# Design review: a minibinder against an AraC-type domain protein

The target was an AraC-type arabinose-binding/dimerisation domain-containing protein from Acidobacteriota.

Target sequence: MQFNLAHEVEQLRTEEPWQTSGRNAKTIVKYPDFRIVLTVLKANMRIQEHRTVGRISVQIIVGHVRLHVGGETFDLPQDRLLALDAALPHDVEALEDSAFLLTIAFPATH

Starting binder sequence: MTEEEEIEELRAEASMIVYIALYRGLNEKIPRDSEKLLRIIKRKDEELYRYAYNEFKKFGVLHPGFQ

Folding the sequences together gives this model.
């Protein structure tokens, strides 16, 4: 399974959520224990504090995304990758029109 | 699939509903899957139901009349 990320980013930017809310996202890979989500944000979009159930990585495809995690600030320009342990609260700010991949690893059960 | 594995998949699905809604915006288009998922969760695990319900309410992914 392979994806053209530039094409997927362009497609997300043609859809209604981009036009009306300045953001869009879709799950491009989905398994019970693993997800990859592609997200696009317009410049100056800020996503309120939230957390995911699993461990995540955030990889910037284009633009510049800022994450605030527990009082720390992480500036992520193009090609930067940040990995976060599970359940860390964070908020997200796009300093430019940005696109990023979120990879989520969900906890295994025994 | 064990019961524990099923519950963890439901937890993941609930987390993803919130994530996708947050990163698409809630321009009056509330995901229909949130109500369906809550009904499934309620039959499986009361603690997960309370968690998911509160998260869905907090992030605006439930219709106001859902109760």
């Amino acid at each position: 399974m392979q994806f053209n990320l530039a094409h997927e980013v362009e497609q997300l930017r043609t859809e209604e959520p981009w036009q009306t809310s300045g953001r869009n996202a879709k799950t491009i890979v989905k398994y019970p224990d693993f997800r990859i989500v592609l997200t696009v944000l317009k410049a100056n979009m800020r996503i309120q504090e939230h957390r995911t159930v699993g461990r995540i990585s955030v990889q910037i495809i284009v633009g510049h995304v800022r994450l605030h995690v527990g009082g720390e600030t992480f500036d992520l320009p193009q090609d930067r990758l940040l990995a976060l342990d599970a359940a860390l609260p964070h908020d997200v700010e796009a300093l430019e029109d940005s696109a990023f991949l979120l990879t989520i690893a969900f906890p295994a059960t025994h | 699939m064990t019961e524990e594995e099923e519950i963890e998949e439901l937890r993941a699905e609930a987390s993803m509903i919130v994530y996708i809604a947050l990163y698409r915006g809630l321009n009056e288009k509330i995901p229909r899957d949130s109500e369906k998922l809550l009904r499934i969760i309620k039959r499986k695990d009361e603690e997960l139901y309370r968690y998911a319900y509160n998260e869905f309410k907090k992030f605006g992914v439930l219709h106001p009349g859902f109760q």

All structures and effects on binding described here came from a structure prediction model, not from laboratory measurement.

## 1. E5D/L22F

With E5D/L22F, the binder's predicted association with the target deteriorated sharply from that of the starting design. In the binder's first helix, Leu22 had rested against target Ile47, Gln48 and His50 and made a backbone hydrogen bond to target Arg23, while Glu5 only grazed target Thr109. The mutant could not be placed reliably. Crowding by the larger phenylalanine was a plausible cause, but neither mutation was tried alone.

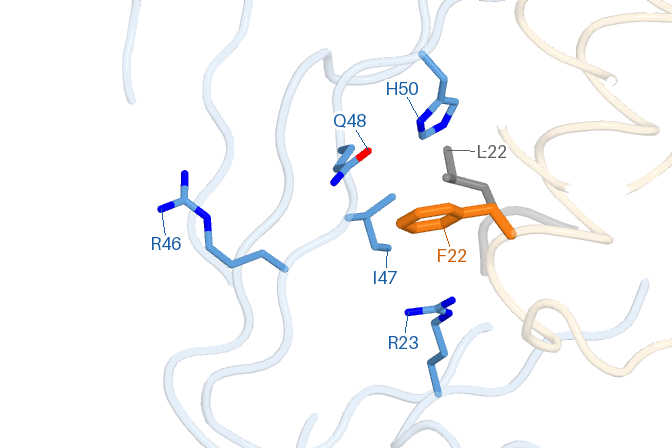
L22F, with the old side chain in gray, the new one in orange, and target Arg23, Ile47, Gln48 and His50 in blue. Here and below, any dashes link polar atoms that lie close in one sampled model; the text follows the consensus of the predictions, so the two can differ.

## 2. Y23D/R24Y

Here is what Y23D/R24Y did to the binder: it greatly lowered predicted affinity. Binder Tyr23 had nestled among target Thr39, Ile47, His50 and Phe100, and binder Arg24 had hydrogen-bonded to target Ser21, Asn24 and Ala25. No dependable complex emerged. A short, charged aspartate probably suited the largely nonpolar pocket poorly, though losing the arginine may also have mattered.

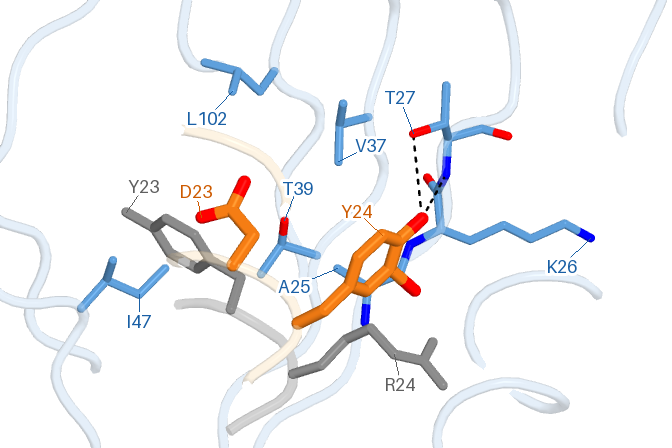
Y23D/R24Y beside target Ala25, Val37, Thr39, Ile47 and Leu102.

## 3. G25K/Y51F

For G25K/Y51F, computed binding was far lower. Binder Gly25, in a loop, had brushed target Ser21 and Arg23, and Tyr51, in the binder's third helix, had brushed target Val53. Such light contacts did not explain why the binder's placement became uncertain, although the loop may have needed glycine's backbone freedom.

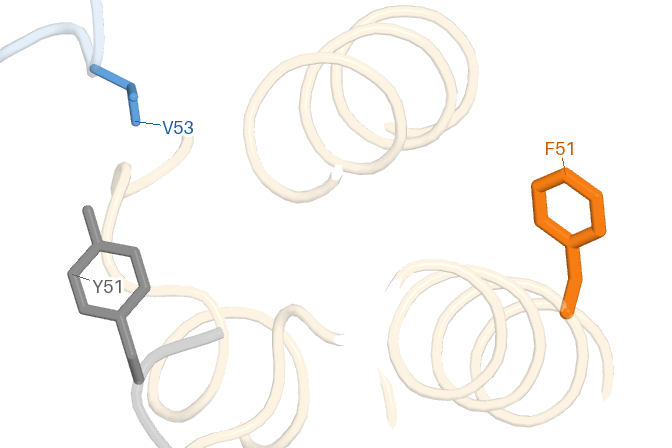
Y51F near target Val53, laid onto the earlier design's pose.

## 4. E5D/N27V

With E5D/N27V, the modelled association weakened severely. Binder loop residue Asn27 had hydrogen-bonded to target Thr20, which a valine side chain cannot do, and the mutant found no convincing position. The cause remained unclear, since E5D had also been part of design 1.

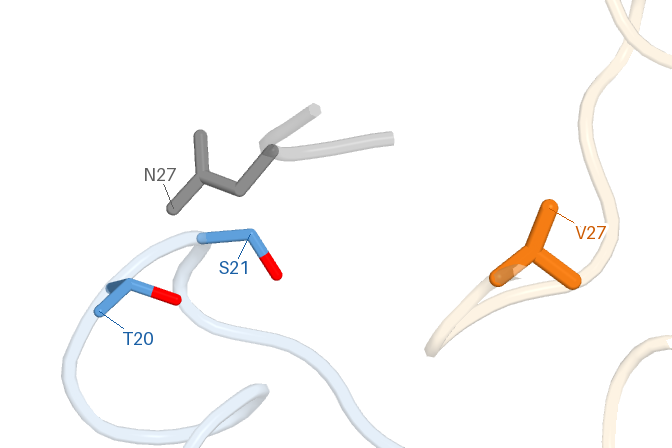
N27V near target Thr20 and Ser21, superimposed on the earlier pose.

## 5. E8M/Y51N

E8M/Y51N cut predicted affinity by a wide margin. Glu8, in the binder's first helix, had leaned on target Thr109, while binder Tyr51 hardly reached the target. The new binding arrangement was unresolved. Replacing a large aromatic ring with asparagine might have loosened the binder's own fold, but the two effects could not be separated.

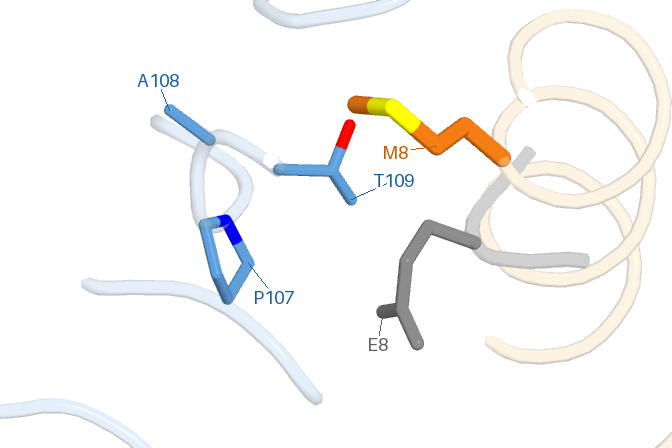
E8M near target Pro107, Ala108 and Thr109, laid onto the earlier pose.

## 6. E5H/K29W

For E5H/K29W, expected binding was much lower. Lys29, in the binder's second helix, had formed a salt bridge with target Glu16, whereas binder Glu5 was peripheral. Tryptophan could not preserve that charge pair, a possible reason for the loss, though the complex was too uncertain to confirm it.

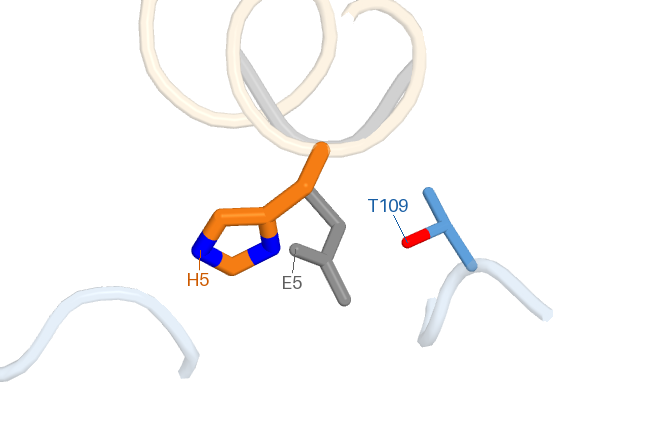
E5H near target Thr109, superimposed on the earlier pose.

## 7. Y23L

With Y23L, the predicted association deteriorated greatly. Binder Leu23 touched target Ala25, Thr39 and Ile47, but lacked tyrosine's contact with target Phe100 and its hydrogen bonds to target His50 and Asn24. Binder Arg24 and Asn27 also lost hydrogen bonds. A smaller hydrophobic side chain was apparently not enough for this pocket.

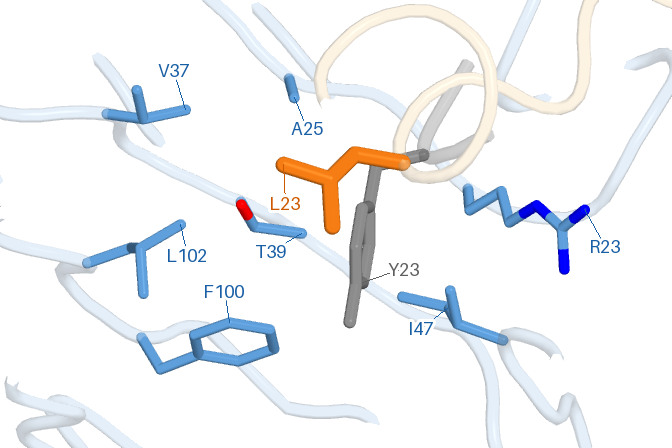
Y23L among target Ala25, Thr39, Ile47 and Phe100.

## 8. E8N

The effect of E8N was to lower predicted affinity. Binder Asn8 lay against target Thr109 as glutamate had, and the only contact lost was the distant hydrogen bond from binder Asn27 to target Thr20. The local contacts offered no explanation. The starting design was still the best design so far.

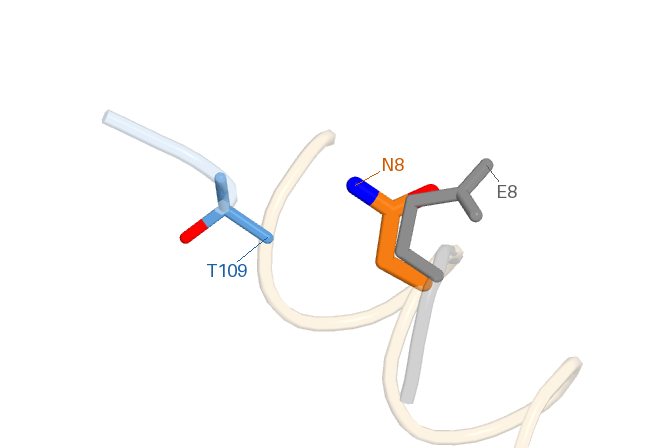
E8N beside target Thr109.

## 9. I20M/Q67N

For I20M/Q67N, computed binding was higher, and this became the best design so far. In the binder's first helix, Ile20 had only skimmed target Ala25, Thr27 and Val37, whereas Met20 settled onto target Ala25 and Lys26. Binder Met16 and Arg24 gave up some contacts. Methionine's longer, flexible chain probably reached the strand more easily. Binder position 67 had no lasting target contact before or after, but a contribution from it was not excluded.

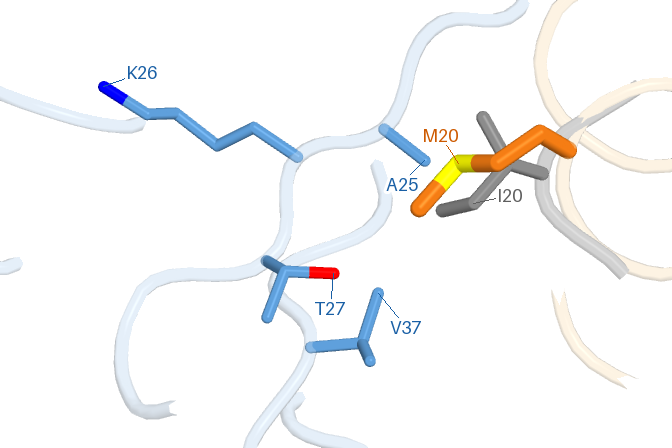
I20M beside target Ala25, Lys26, Thr27 and Val37.

## 10. Y23W

With Y23W, the modelled association fell far below that of design 9, and no trustworthy placement remained. Tryptophan kept binder position 23 aromatic, but was probably too bulky for the space among target Thr39, Ile47, His50 and Phe100. It also lacked the hydroxyl that tyrosine had offered to target His50.

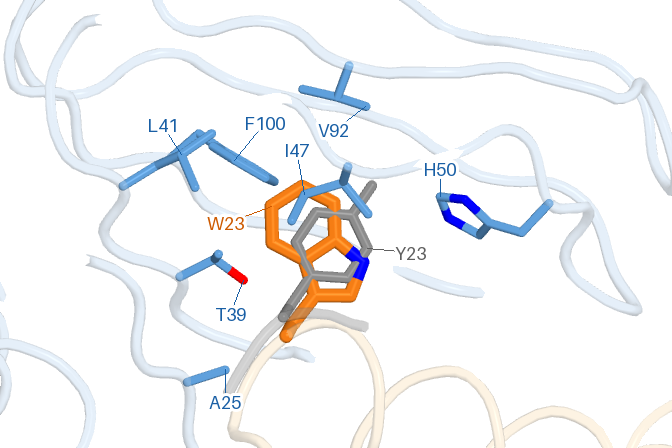
Y23W among target Thr39, Ile47, His50, Val92 and Phe100.

## 11. T2S/S15D

Here is what T2S/S15D did: it sharply reduced predicted affinity. Binder Thr2 had made no persistent target contact, but Ser15, in the first helix, had sat against target Val53 and hydrogen-bonded to its backbone. The mutant's position was poorly defined. A charge pressed against nonpolar valine seemed the likelier problem, although S15D was not tried alone.

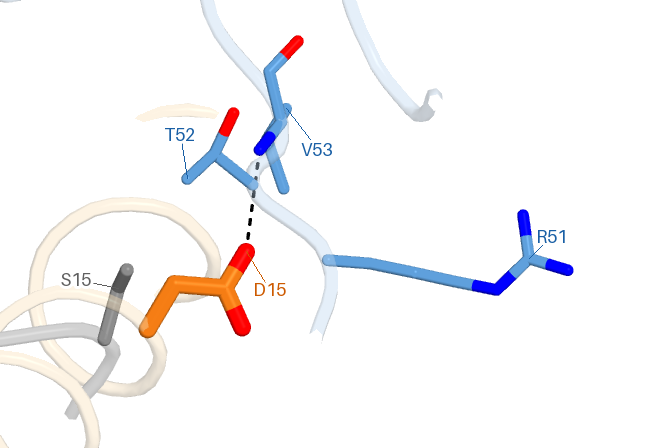
S15D beside target Arg51, Thr52 and Val53.

## 12. Y23L

For Y23L, now made in design 9, expected binding was again far lower. Leucine met target Ala25, Thr39 and Ile47 but not His50 or Phe100, and binder Arg24 lost its packing against target Asn24. The repeat suggested that the need for a ring here persisted alongside binder Met20.

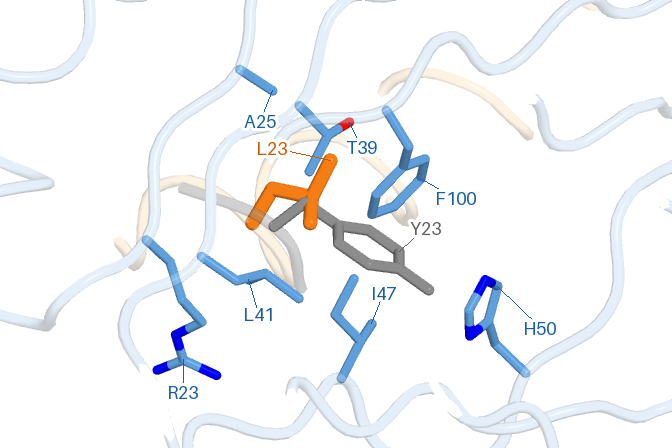
Y23L among target Ala25, Thr39, Ile47, His50 and Phe100.

## 13. A12I

With A12I, the predicted association weakened, leaving design 9 the best design so far. Ile12, in the binder's first helix, contacted target Phe106 as alanine had, while binder Ser15 lost its hydrogen bond to the backbone of target Val53. The branched side chain may have nudged the helix without gaining a new partner.

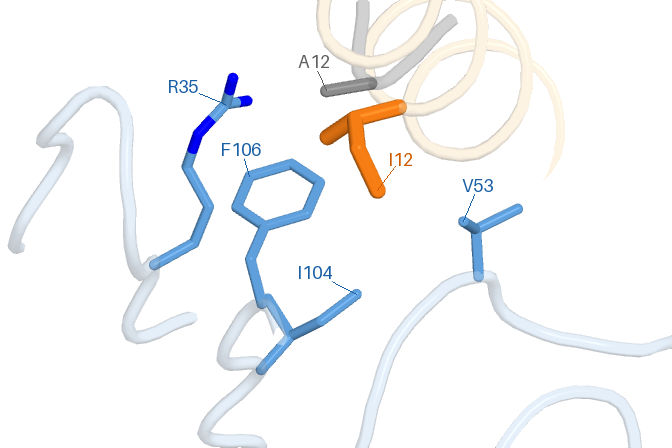
A12I near target Arg35, Val53, Ile104 and Phe106.

## 14. E8R/A12I

E8R/A12I raised predicted affinity, and both mutations were carried forward. Binder Arg8 kept the contact with target Thr109 and added hydrogen bonds to the backbones of target Pro32 and Pro107, while binder Ile12 stayed on target Phe106. Binder Glu4 gained a hydrogen bond to the backbone of target His110, though binder Glu13, Ser15 and Tyr19 lost polar contacts.

Since A12I alone had been unfavorable, the gain pointed to E8R, at least alongside Ile12. Arginine's long side chain could presumably donate hydrogen bonds to carbonyls that asparagine could not reach, whereas glutamate and methionine had none to donate.

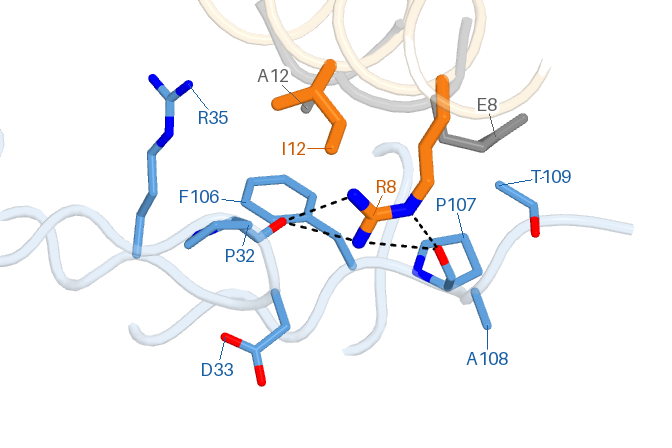
E8R/A12I near target Pro32, Phe106, Pro107 and Thr109.

## 15. Y19I

For Y19I, computed binding was higher than for design 14, making this the best design so far. In the binder's first helix, Tyr19 had pressed against target Val37 and Leu102, whereas Ile19 only grazed target His50, Thr52 and Leu102. Binder Met20 now reached target Val37 and binder Tyr23 reached target Leu102, although hydrogen bonds to target Asn24 disappeared. The smaller residue may have let its neighbors fit the nonpolar surface more closely.

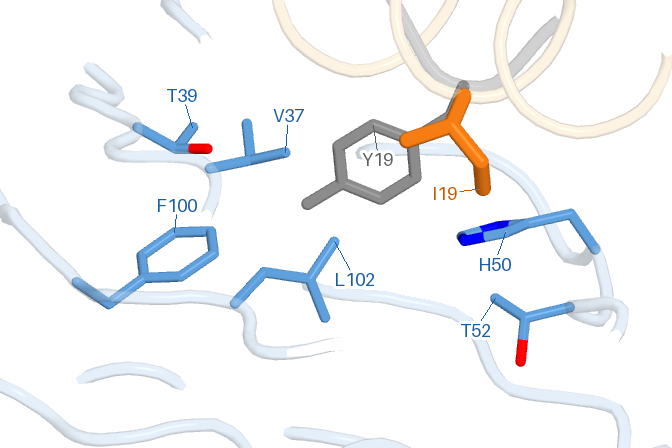
Y19I near target Val37, His50, Thr52 and Leu102.

## 16. F59M

With F59M, the modelled association declined relative to design 15. Phe59, in the binder's third helix, had covered target Gln48 and His50, while methionine scarcely reached Gln48. Binder Tyr51 gained contacts with target Arg51, but binder Arg11 came off target Val53. The flat ring probably matched this patch better than a flexible chain.

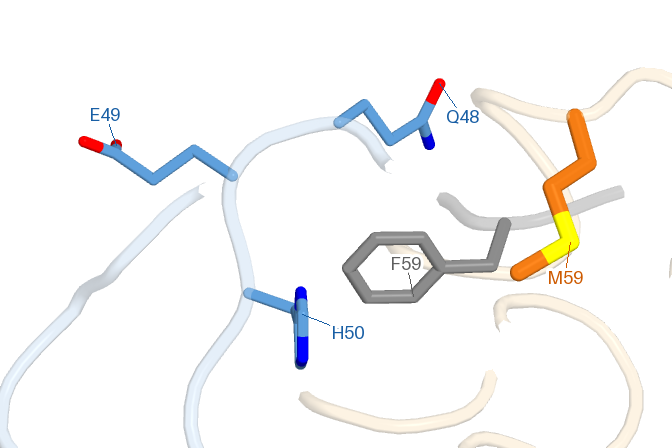
F59M beside target Gln48, Glu49 and His50.

## 17. M20L/Y23F

The effect of M20L/Y23F was a drop in predicted affinity. Binder Leu20 only brushed target Thr27 and Val37, giving up methionine's hold on target Ala25 and Lys26. Binder Phe23 stayed in the pocket, adding target Val92 and a backbone hydrogen bond with target Asn24, but lost the hydrogen bond to target His50. Either the shorter reach or the missing hydroxyl could have been responsible.

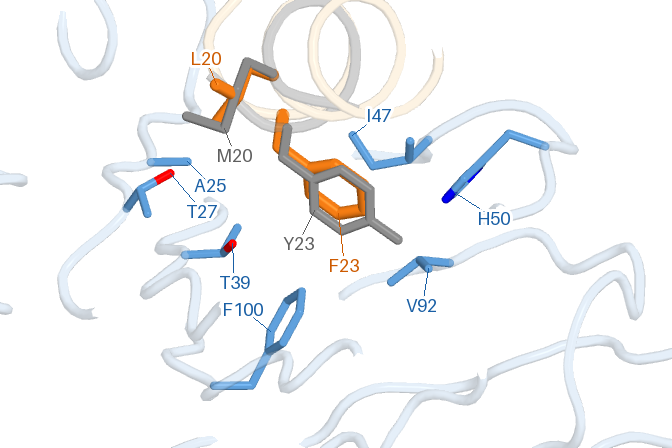
M20L/Y23F among target Ala25, Thr27, His50, Val92 and Phe100.

## 18. E13D/L22W

For E13D/L22W, expected binding was far lower, with no reliable placement of the binder. In its first helix, Glu13 had formed a salt bridge with target Arg35, and Leu22 had fitted against target Ile47, Gln48 and His50. Aspartate may have been too short or tryptophan too large. The latter would echo design 1, but both designs carried a second mutation.

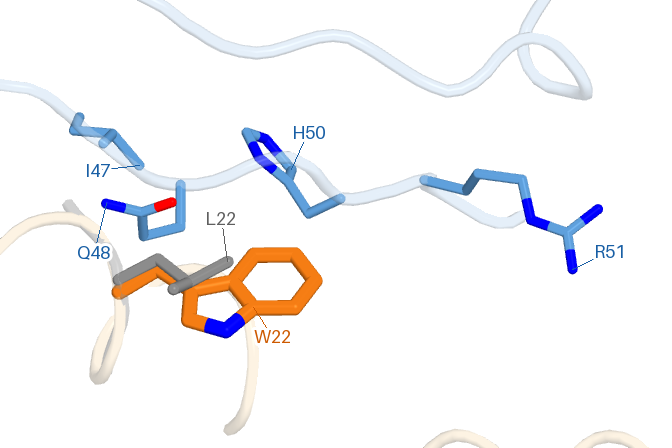
L22W beside target Ile47, Gln48, His50 and Arg51.

## 19. R24L

With R24L, the predicted association deteriorated severely, and the mutation was not kept. Arg24, at the end of the binder's first helix, had touched target Ala25. Leucine touched both Asn24 and Ala25 of the target, while binder Glu4 lost contact with target Thr109. These small changes did not explain so large a loss, though arginine's charge or its tolerance of solvent may have mattered.

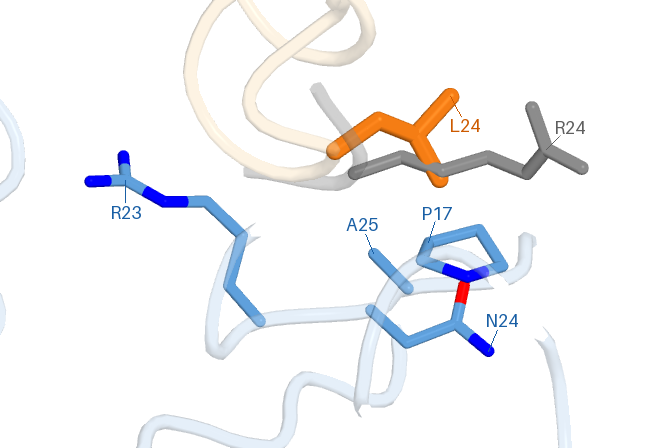
R24L near target Pro17, Arg23, Asn24 and Ala25.

## The best design and what the target wants

Design 15 was the best overall. It carried E8R/A12I/Y19I/I20M/Q67N and was predicted to bind far better than the starting design, with a confidently modelled interface.

Final binder sequence: MTEEEEIRELRIEASMIVIMALYRGLNEKIPRDSEKLLRIIKRKDEELYRYAYNEFKKFGVLHPGFN

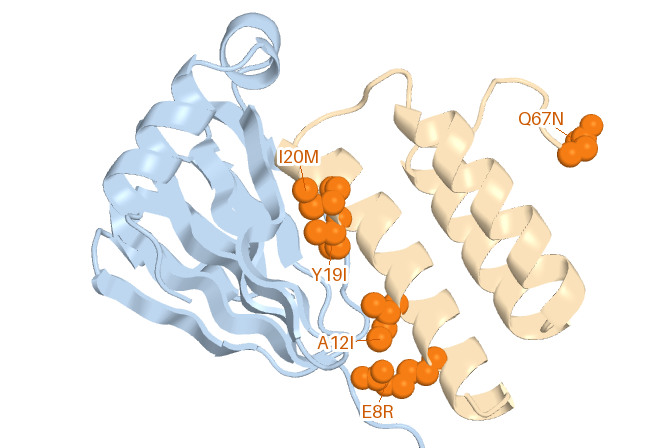
The final complex, with the target in pale blue, the binder in pale orange and the side chains that differ from the start as orange spheres.

The predictions favored an interface carried by the binder's first helix, with Tyr23 as its best-supported anchor. Its ring sat among target Thr39, Ile47, His50, Phe100 and Leu102, and its hydroxyl bonded to His50. Around it, the preferred binder had leucine at 22, arginine at 24, a long, flexible methionine at 20 and isoleucine instead of tyrosine at 19. The evidence at 20 and 22 came only from paired mutations.

Further along the helix, the predictions favored a long hydrogen-bond donor, arginine, at binder position 8, reaching the target backbone at Pro32 and Pro107. The binder also kept nonpolar Ile12 and Met16 on target Phe106, acidic Glu13 against target Arg35, and Arg11 and the small Ser15 on target Val53. From the third helix, aromatic Phe59 was preferred to methionine over target Gln48 and His50.

The predictions argued most directly against leucine or tryptophan at binder position 23 and leucine at 24, and less strongly against asparagine at 8 or Ile12 without Arg8. Paired mutations suggested also avoiding large aromatics at 22 and aspartate at 15, and treating peripheral binder residues such as Gly25, Asn27, Lys29 and Tyr51 with caution.